Client: The target is the copper chaperone PCu(A)C from Alcanivorax hongdengensis: MVLLMLAGPGMAQVVIERPWVRAAPPVASSLAAYMTLTNTGSTTAHITGATSPLAGQLHFHRMVGQPDGTMGMQALQAIELAPGDSVTLKPGGMHLMLTRLNRVPAAGDQIRICLRISQAEPVCTLFPVQRNGPGNP

The starting design is a 90-residue minibinder: MFDKDKDYTLEELAEKLKEIKEKDEVTEEDKKDVKIILMELMSASAIDAFGPEMRKSLTNYKIVAKNLKNKKAKKKILDAIIKFLEKQIK

Here is the predicted structure of the unmutated complex.
Amino acid sequence: MVLLMLAGPGMAQVVIERPWVRAAPPVASSLAAYMTLTNTGSTTAHITGATSPLAGQLHFHRMVGQPDGTMGMQALQAIELAPGDSVTLKPGGMHLMLTRLNRVPAAGDQIRICLRISQAEPVCTLFPVQRNGPGNP
Amino acid sequence: MFDKDKDYTLEELAEKLKEIKEKDEVTEEDKKDVKIILMELMSASAIDAFGPEMRKSLTNYKIVAKNLKNKKAKKKILDAIIKFLEKQIK
């Protein structure tokens, strides 16, 4: 006898929207990936990292300024999204940095990136490599 | 004037810098626009394309703001950024 379950458990569900990677010169040592992340699930999502066949390391960063005028990047251990929340990674703000590249992709290429989510399956999609983003909504 | 919450094309960034380069006097809004542009370049790891002395100047917005007040320094710093952007636009 097969027990049919009519309702699923509450869980985090992260959706990647407007994914893209900024095209870089062939000599680049790193790439920046951008996207909008939304948690459409019922529990908090903890996005703890990312992977791609293209890169040996992927880290989330945000831009920071210091009182002495220095501008730089700060690594983030995780992105935390409550149910219904969204965050946008965009130039000048938060981004996913890819380093230790196997190759530097050209504009028009696509890059597979998977997000690591605690207590959930990874979420993967193709990121088009573009000189400019998809535009403002 | 740029909005830090909007996404701008490389062409728009280059055109803004060209406008500021040609002005006799740089306004406070112009300085804010340059800061936004530099933040966007840094987040894309584009700043690595510059030599170490230019990188040091471009990564401190107080230094950038000081350079924008001097005609010779302004042209030097803005030309470097514009040339980089134009290479990426091609």

Where do they meet?

Consultant: The site spans target strands carrying Met63, Met71 and His95, and loops around Pro25, Ser30, Asp68, Pro91 and Asn132. All structures and effects of sequence changes here are computed, not measured. Each round alters the binder and is compared with the baseline, the best design so far.

Client: Loop residue Ala44 grazes target Arg22, Ala32 and Tyr34. Good or bad for binding: alanine 44 to glycine?

Consultant: Neither, by prediction. Glycine still brushes Ala32 and Tyr34, so the methyl group seems dispensable. The baseline stays.

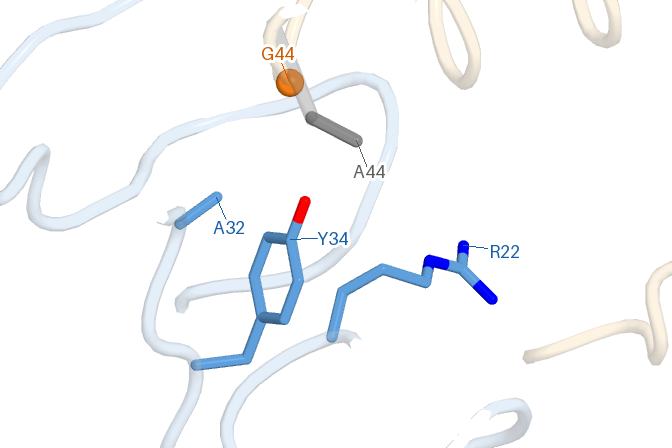
Alanine 44 to glycine near target Arg22, Ala32 and Tyr34, with the old side chain gray, the new orange and target residues blue. These views use one predicted model apiece and draw its polar contacts as dashes; the description keeps to bonds found in a majority of the models.

Client: Neighboring Ser45 hydrogen-bonds to target Ser30. Does serine 45 to glycine improve binding, or is it a liability?

Consultant: It's predicted to be neutral, and isn't kept. The bond disappears, so it may be worth little in this setting.

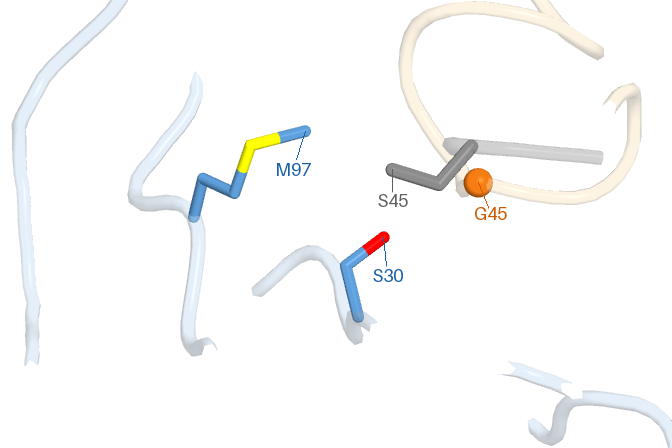
Serine 45 to glycine, with target Ser30 and Met97.

Client: Glu40, in helix 2, rests against target Pro91 and Gly92. Which way does affinity move with glutamate 40 to glutamine, plus alanine 44 to glycine again?

Consultant: Upward in the model, making this the baseline. Gln40 keeps those contacts, and binder Asp7 gains one with Pro91. Since Gly44 alone was neutral, removing a charge beside this uncharged patch probably helps, though the substitutions may cooperate.

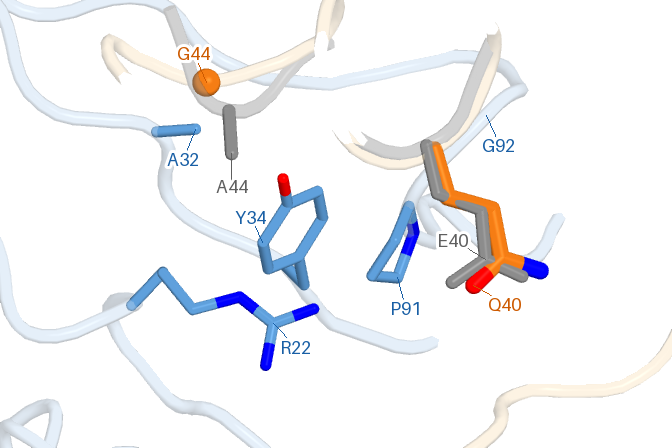
Glutamate 40 to glutamine and alanine 44 to glycine, with target Arg22, Tyr34, Pro91 and Gly92.

Client: Gln40 now occupies that patch. Good or bad: glutamine 40 to tryptophan?

Consultant: Very bad, as predicted. Tryptophan reaches target Arg22 and retains Pro91, but binder Lys6 and Asp7 lose target Asn136. The bulky ring probably displaces neighboring contacts.

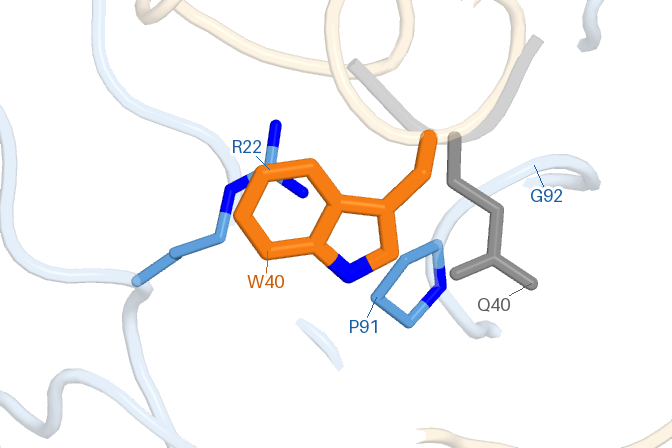
Glutamine 40 to tryptophan, with target Arg22, Pro91 and Gly92.

Client: Loop residue Asp5 grazes target Lys90, and Met39 in helix 2 lies against target Met63 and Met71. Do aspartate 5 to serine and methionine 39 to threonine help or hurt?

Consultant: Neither; the pair is computed as neutral and isn't kept. Ser5 still grazes Lys90, while Thr39 holds Met63 and trades Met71 for Gly92, perhaps an even exchange.

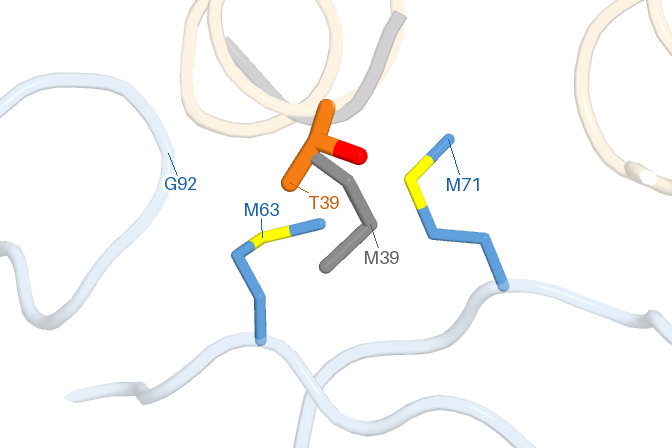
Methionine 39 to threonine, with target Met63, Met71 and Gly92.

Client: Leu58, in helix 3, only brushes target Met71. Where does affinity go with leucine 58 to tyrosine?

Consultant: Downward, the prediction says. Tyrosine finds no steady partner, and binder Thr59 loses its backbone bond to Met71. The larger ring may shift that segment.

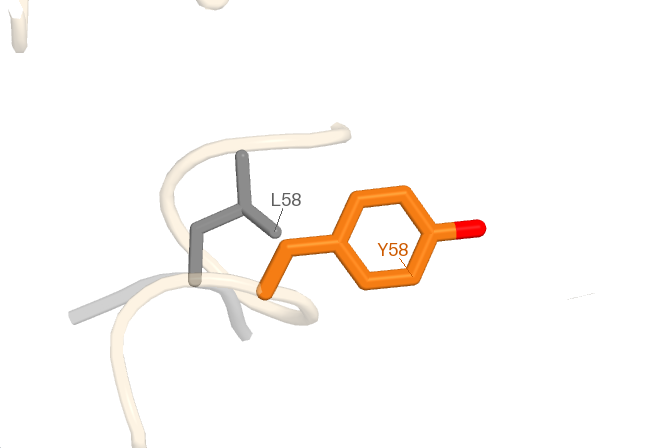
Leucine 58 to tyrosine, with no target residue close enough to draw.

Client: Gln88, in helix 5, touches target Pro25 and bonds through its backbone to target Arg131. Good or bad: glutamine 88 to threonine, with aspartate 5 to isoleucine beside target Lys90?

Consultant: Very bad in the model. Thr88 makes only glancing contacts, Ile5 has no steady partner, and binder Asp7 loses target Pro91 and Asn136. Both ends of the binder seem to loosen, and either substitution could be responsible.

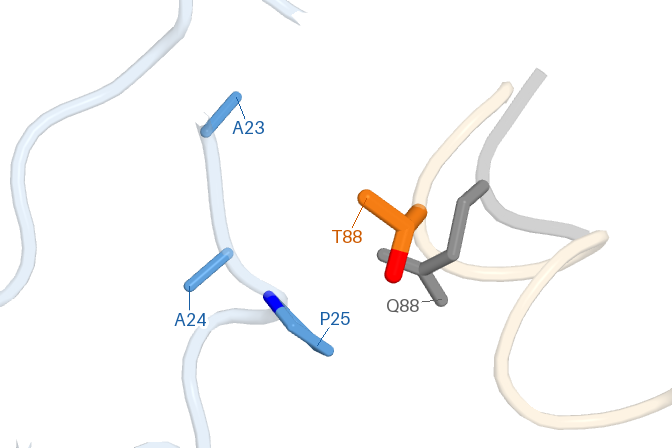
Glutamine 88 to threonine, with target Ala23, Ala24 and Pro25.

Client: Glu11 in helix 1 hydrogen-bonds to target Asn132. Loop residue Asn60 bonds to target Asp68's backbone and touches Gly69. Do glutamate 11 to leucine, asparagine 60 to arginine and glutamine 88 to tryptophan, by target Pro25, improve binding?

Consultant: They're a large predicted liability. Trp88 lies against target Arg22 and Pro25, but Leu11 and Arg60 give up their predecessors' hydrogen bonds. Those losses may outweigh the added packing, though this round can't apportion blame.

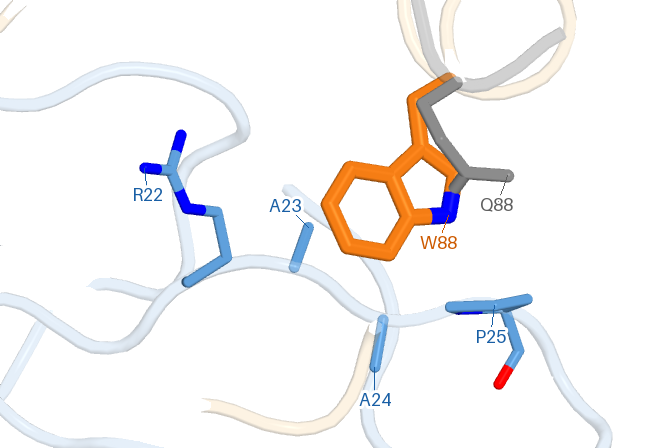
Glutamine 88 to tryptophan, with target Arg22, Ala23, Ala24 and Pro25.

Client: Loop residue Thr9 touches target Asn132, and Leu38 in helix 2 sits against target Met71. Which way with threonine 9 to asparagine and leucine 38 to threonine?

Consultant: Predicted affinity falls. Asn9 keeps its contact, whereas Thr38 hardly reaches Met71 and binder Met39 loses target Met63. Weaker hydrophobic packing is a plausible cause.

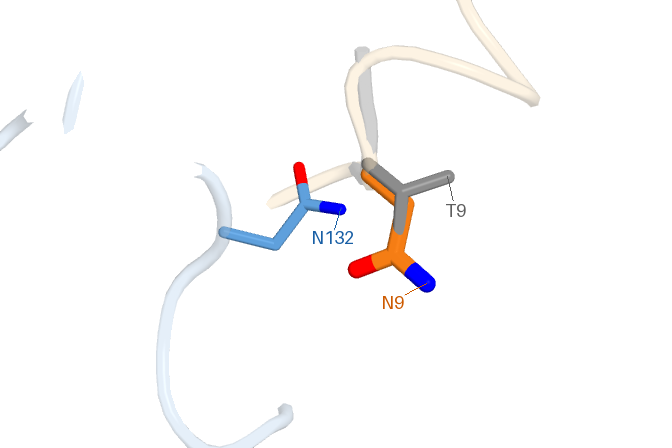
Threonine 9 to asparagine, with target Asn132.

Client: Now three loop residues. Asp7 contacts target Pro91 and Asn136. Ser43 touches target Met63 and hydrogen-bonds to Tyr34, Gly92 and His95. Asp48 skims target Ser29 and Ser30. Good or bad: aspartate 7 to methionine, serine 43 to proline and aspartate 48 to glutamate?

Consultant: Good, by prediction, and all three enter the baseline. Met7 spreads across target Trp20, Pro91, Gly133 and Gly135. Pro43 gives up the hydrogen bonds but still lies against Met63 and His95, and the longer Glu48 bonds to Ser29. Nonpolar coverage, a stiffer loop and extra reach could each contribute.

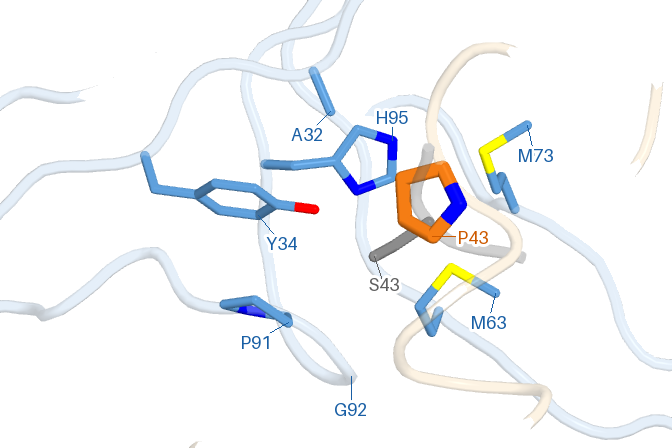
Serine 43 to proline, with target Tyr34, Met63, Gly92 and His95.

Client: Ser45 now touches target Ala28 and hydrogen-bonds to Ser29 and Ser30. Does serine 45 to glycine help or hurt here?

Consultant: It improves modelled binding and joins the baseline. Gly45 bonds to Ser30 through its backbone, while binder Glu48 settles against Ala28 and adds a bond to Ser29's backbone. Glycine may make room for the longer glutamate, which would explain why it was neutral earlier.

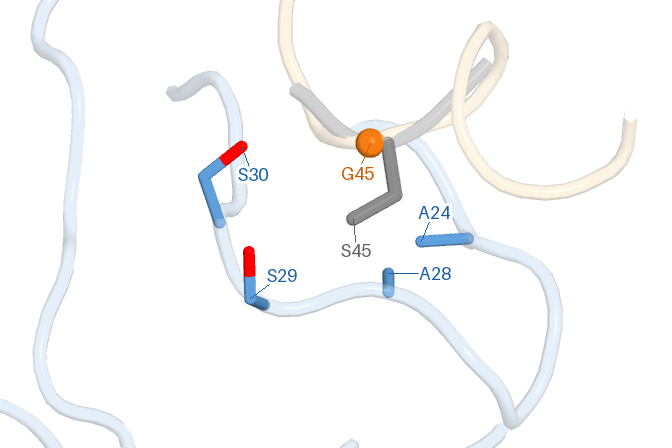
Serine 45 to glycine, with target Ala28, Ser29 and Ser30.

Client: Gln88 now hydrogen-bonds to target Ala23's backbone as well as Arg131. Where does affinity go with glutamine 88 to glutamate?

Consultant: Nowhere; predicted affinity stays put, as does the baseline. Glu88 retains only the Arg131 bond, but binder Met7 regains contact with target Gly135 and Asn136, possibly compensating.

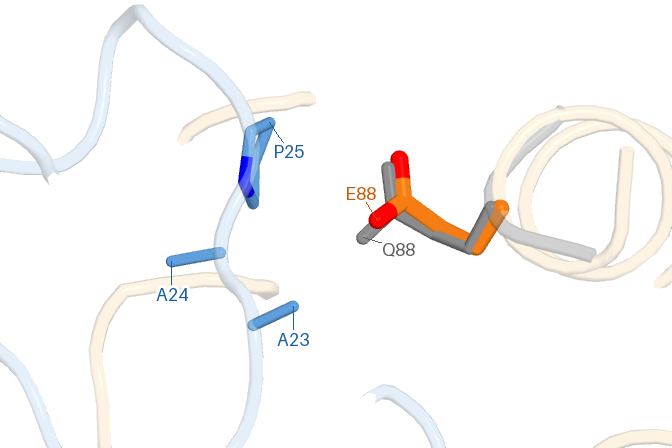
Glutamine 88 to glutamate, with target Ala23, Ala24 and Pro25.

Client: Asn60 still holds target Asp68 and Gly69. Good or bad: asparagine 60 to arginine alone?

Consultant: Bad, in the prediction. Arginine merely skims that region, and binder Lys62 loses its bond to target Pro67's backbone. The short amide apparently fits this turn better than a long cation, despite the nearby aspartate.

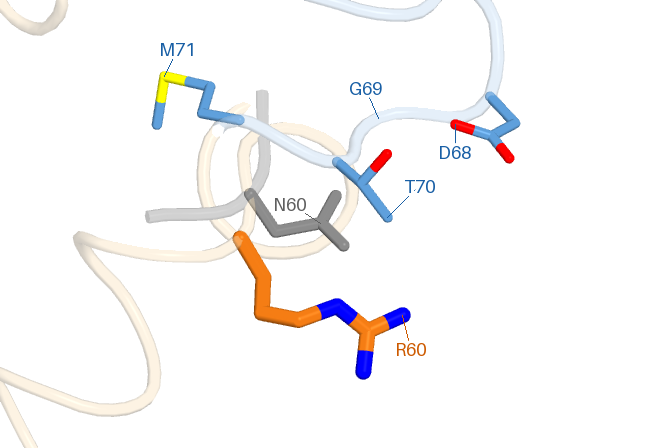
Asparagine 60 to arginine, with target Asp68, Gly69, Thr70 and Met71.

Client: Thr9 still touches target Asn132. Is threonine 9 to asparagine alone an improvement or a liability?

Consultant: Neither, as computed, so Thr9 stays. Asparagine keeps the contact, which points to Thr38 as the earlier pair's problem, although the baseline has since changed.

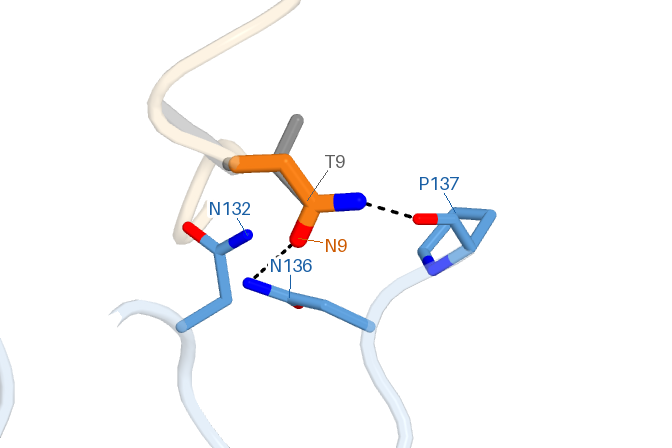
Threonine 9 to asparagine, with target Asn132, Asn136 and Pro137.

Client: Lys35, in helix 2, now only grazes target Met71. Which way with lysine 35 to serine?

Consultant: Expected affinity holds level, and the baseline stands. Serine has no steady contact, suggesting lysine's contributed little.

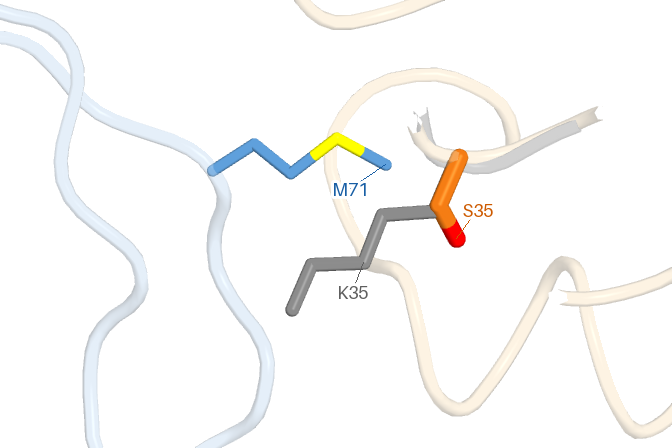
Lysine 35 to serine, with target Met71.

Client: Loop residue Ala46 brushes target Pro25. Good or bad: alanine 46 to leucine?

Consultant: Neither in the model, so alanine stays. Leucine makes no lasting contact, and its extra nonpolar surface seems to go unused.

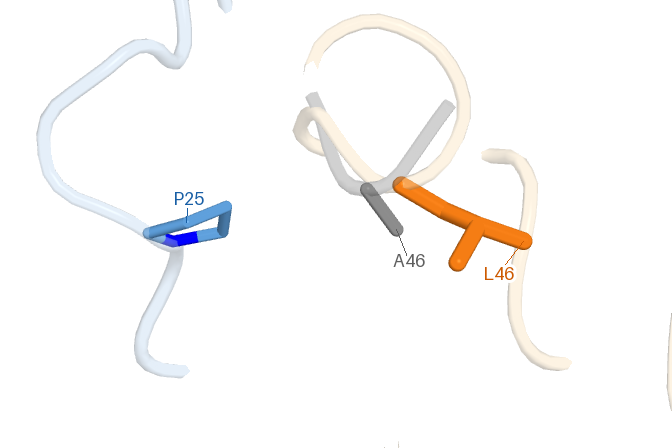
Alanine 46 to leucine, with target Pro25.

Client: Leu38 still sits against target Met71. Does leucine 38 to arginine improve binding?

Consultant: It's predicted to be a severe liability. Arginine hardly touches Met71, and binder Tyr61 stops packing against target Gly69 and Met71. As with threonine, a polar replacement probably disrupts this hydrophobic cluster.

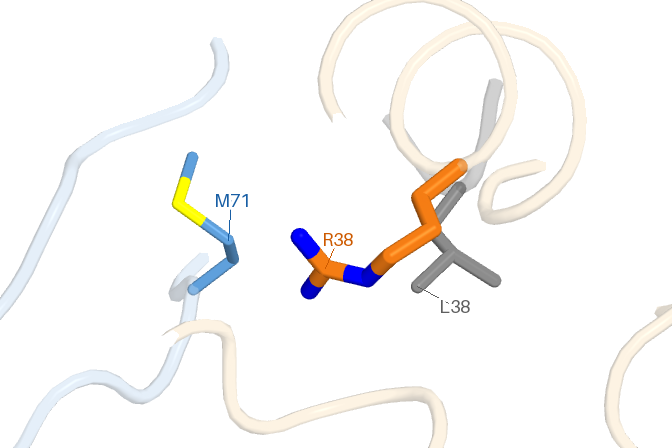
Leucine 38 to arginine, with target Met71.

Client: Met42 in helix 2 contacts target Met63 and Met71, Gly45 bonds to target Ser30, and Asn60 to target Asp68. Where does affinity go with methionine 42 to isoleucine, glycine 45 to leucine and asparagine 60 to isoleucine?

Consultant: Sharply downward, by prediction. Neither isoleucine makes steady contact. Leu45 touches target Ala24, but binder Glu48 loses Ala28 and Ser29, perhaps crowded out. With several regions disturbed, no single substitution can be blamed.

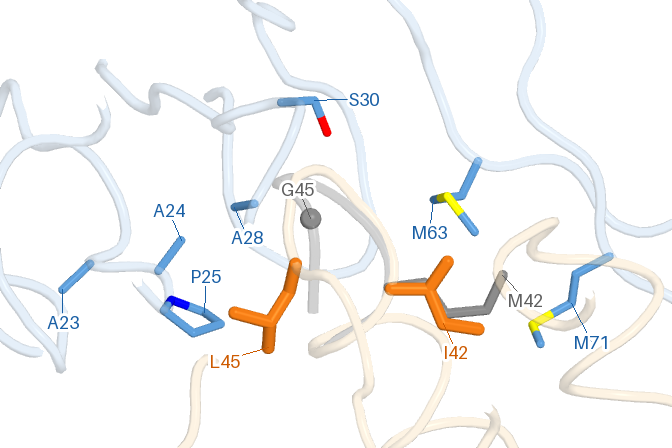
Glycine 45 to leucine and methionine 42 to isoleucine, with target Ala24, Ser30, Met63 and Met71.

Client: Gln40 touches target Pro91, Ala46 brushes target Pro25, and Glu48 holds target Ala28 and Ser29. Good or bad: glutamine 40 to methionine, alanine 46 to serine and glutamate 48 to lysine?

Consultant: Bad, as modelled. Met40 contacts Pro91 and Gly92, and Ser46 still brushes Pro25. Lys48 bonds to Ser29 but loses glutamate's packing and its bond to the target backbone, while binder Met7 leaves Pro91. Either loss could explain the decline.

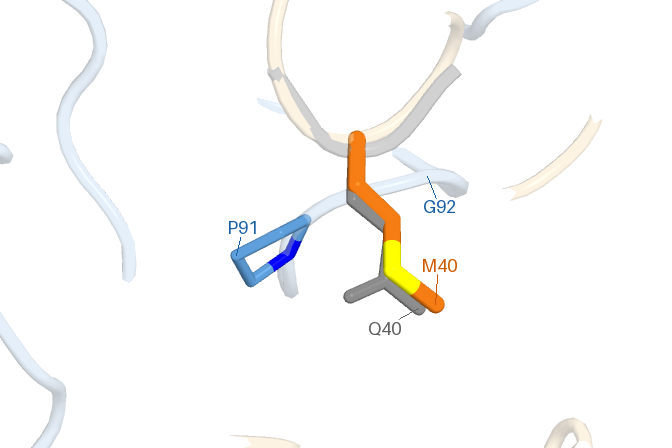
Glutamine 40 to methionine, with target Pro91 and Gly92.

Client: Which design comes out best?

Consultant: The one carrying Met7, Gln40, Pro43, Gly44, Gly45 and Glu48. It has a confidently modelled interface and is predicted to bind far better than the start: MFDKDKMYTLEELAEKLKEIKEKDEVTEEDKKDVKIILMQLMPGGAIEAFGPEMRKSLTNYKIVAKNLKNKKAKKKILDAIIKFLEKQIK

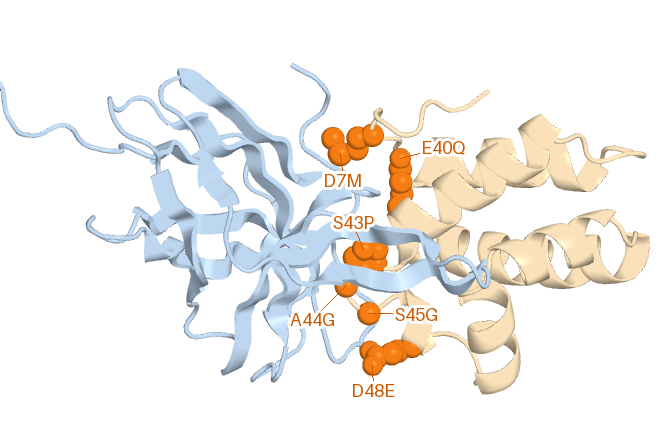
The final complex, with the target pale blue, the binder pale orange and side chains that differ from the start as orange spheres.

Client: So what does this target want from a binder?

Consultant: The predictions favor nonpolar side chains over target Met63, Met71 and His95: binder Leu38, Met42 and Pro43, with Met39 more tolerant of change. Alongside, Thr59 and Tyr61 pair with the target's backbone, and Asn60's short amide suits the Asp68 turn.

They also favor Met7 against target Trp20 and Pro91, an uncharged, medium-sized Gln40 beside Pro91, and Gly45 leaving room for Glu48 at target Ser29. Binder Leu10 and Glu11 bond to target Asn132, and glutamine or glutamate at 88 holds target Arg131. Support for Met7, Pro43 and Glu48 comes from their combination.

Positions 9, 35 and 46 tolerate the single substitutions tried. The predictions argue against tryptophan at 40, tyrosine at 58, arginine at 60 and polar residues at 38. Added bulk that makes a new contact often comes with losses elsewhere.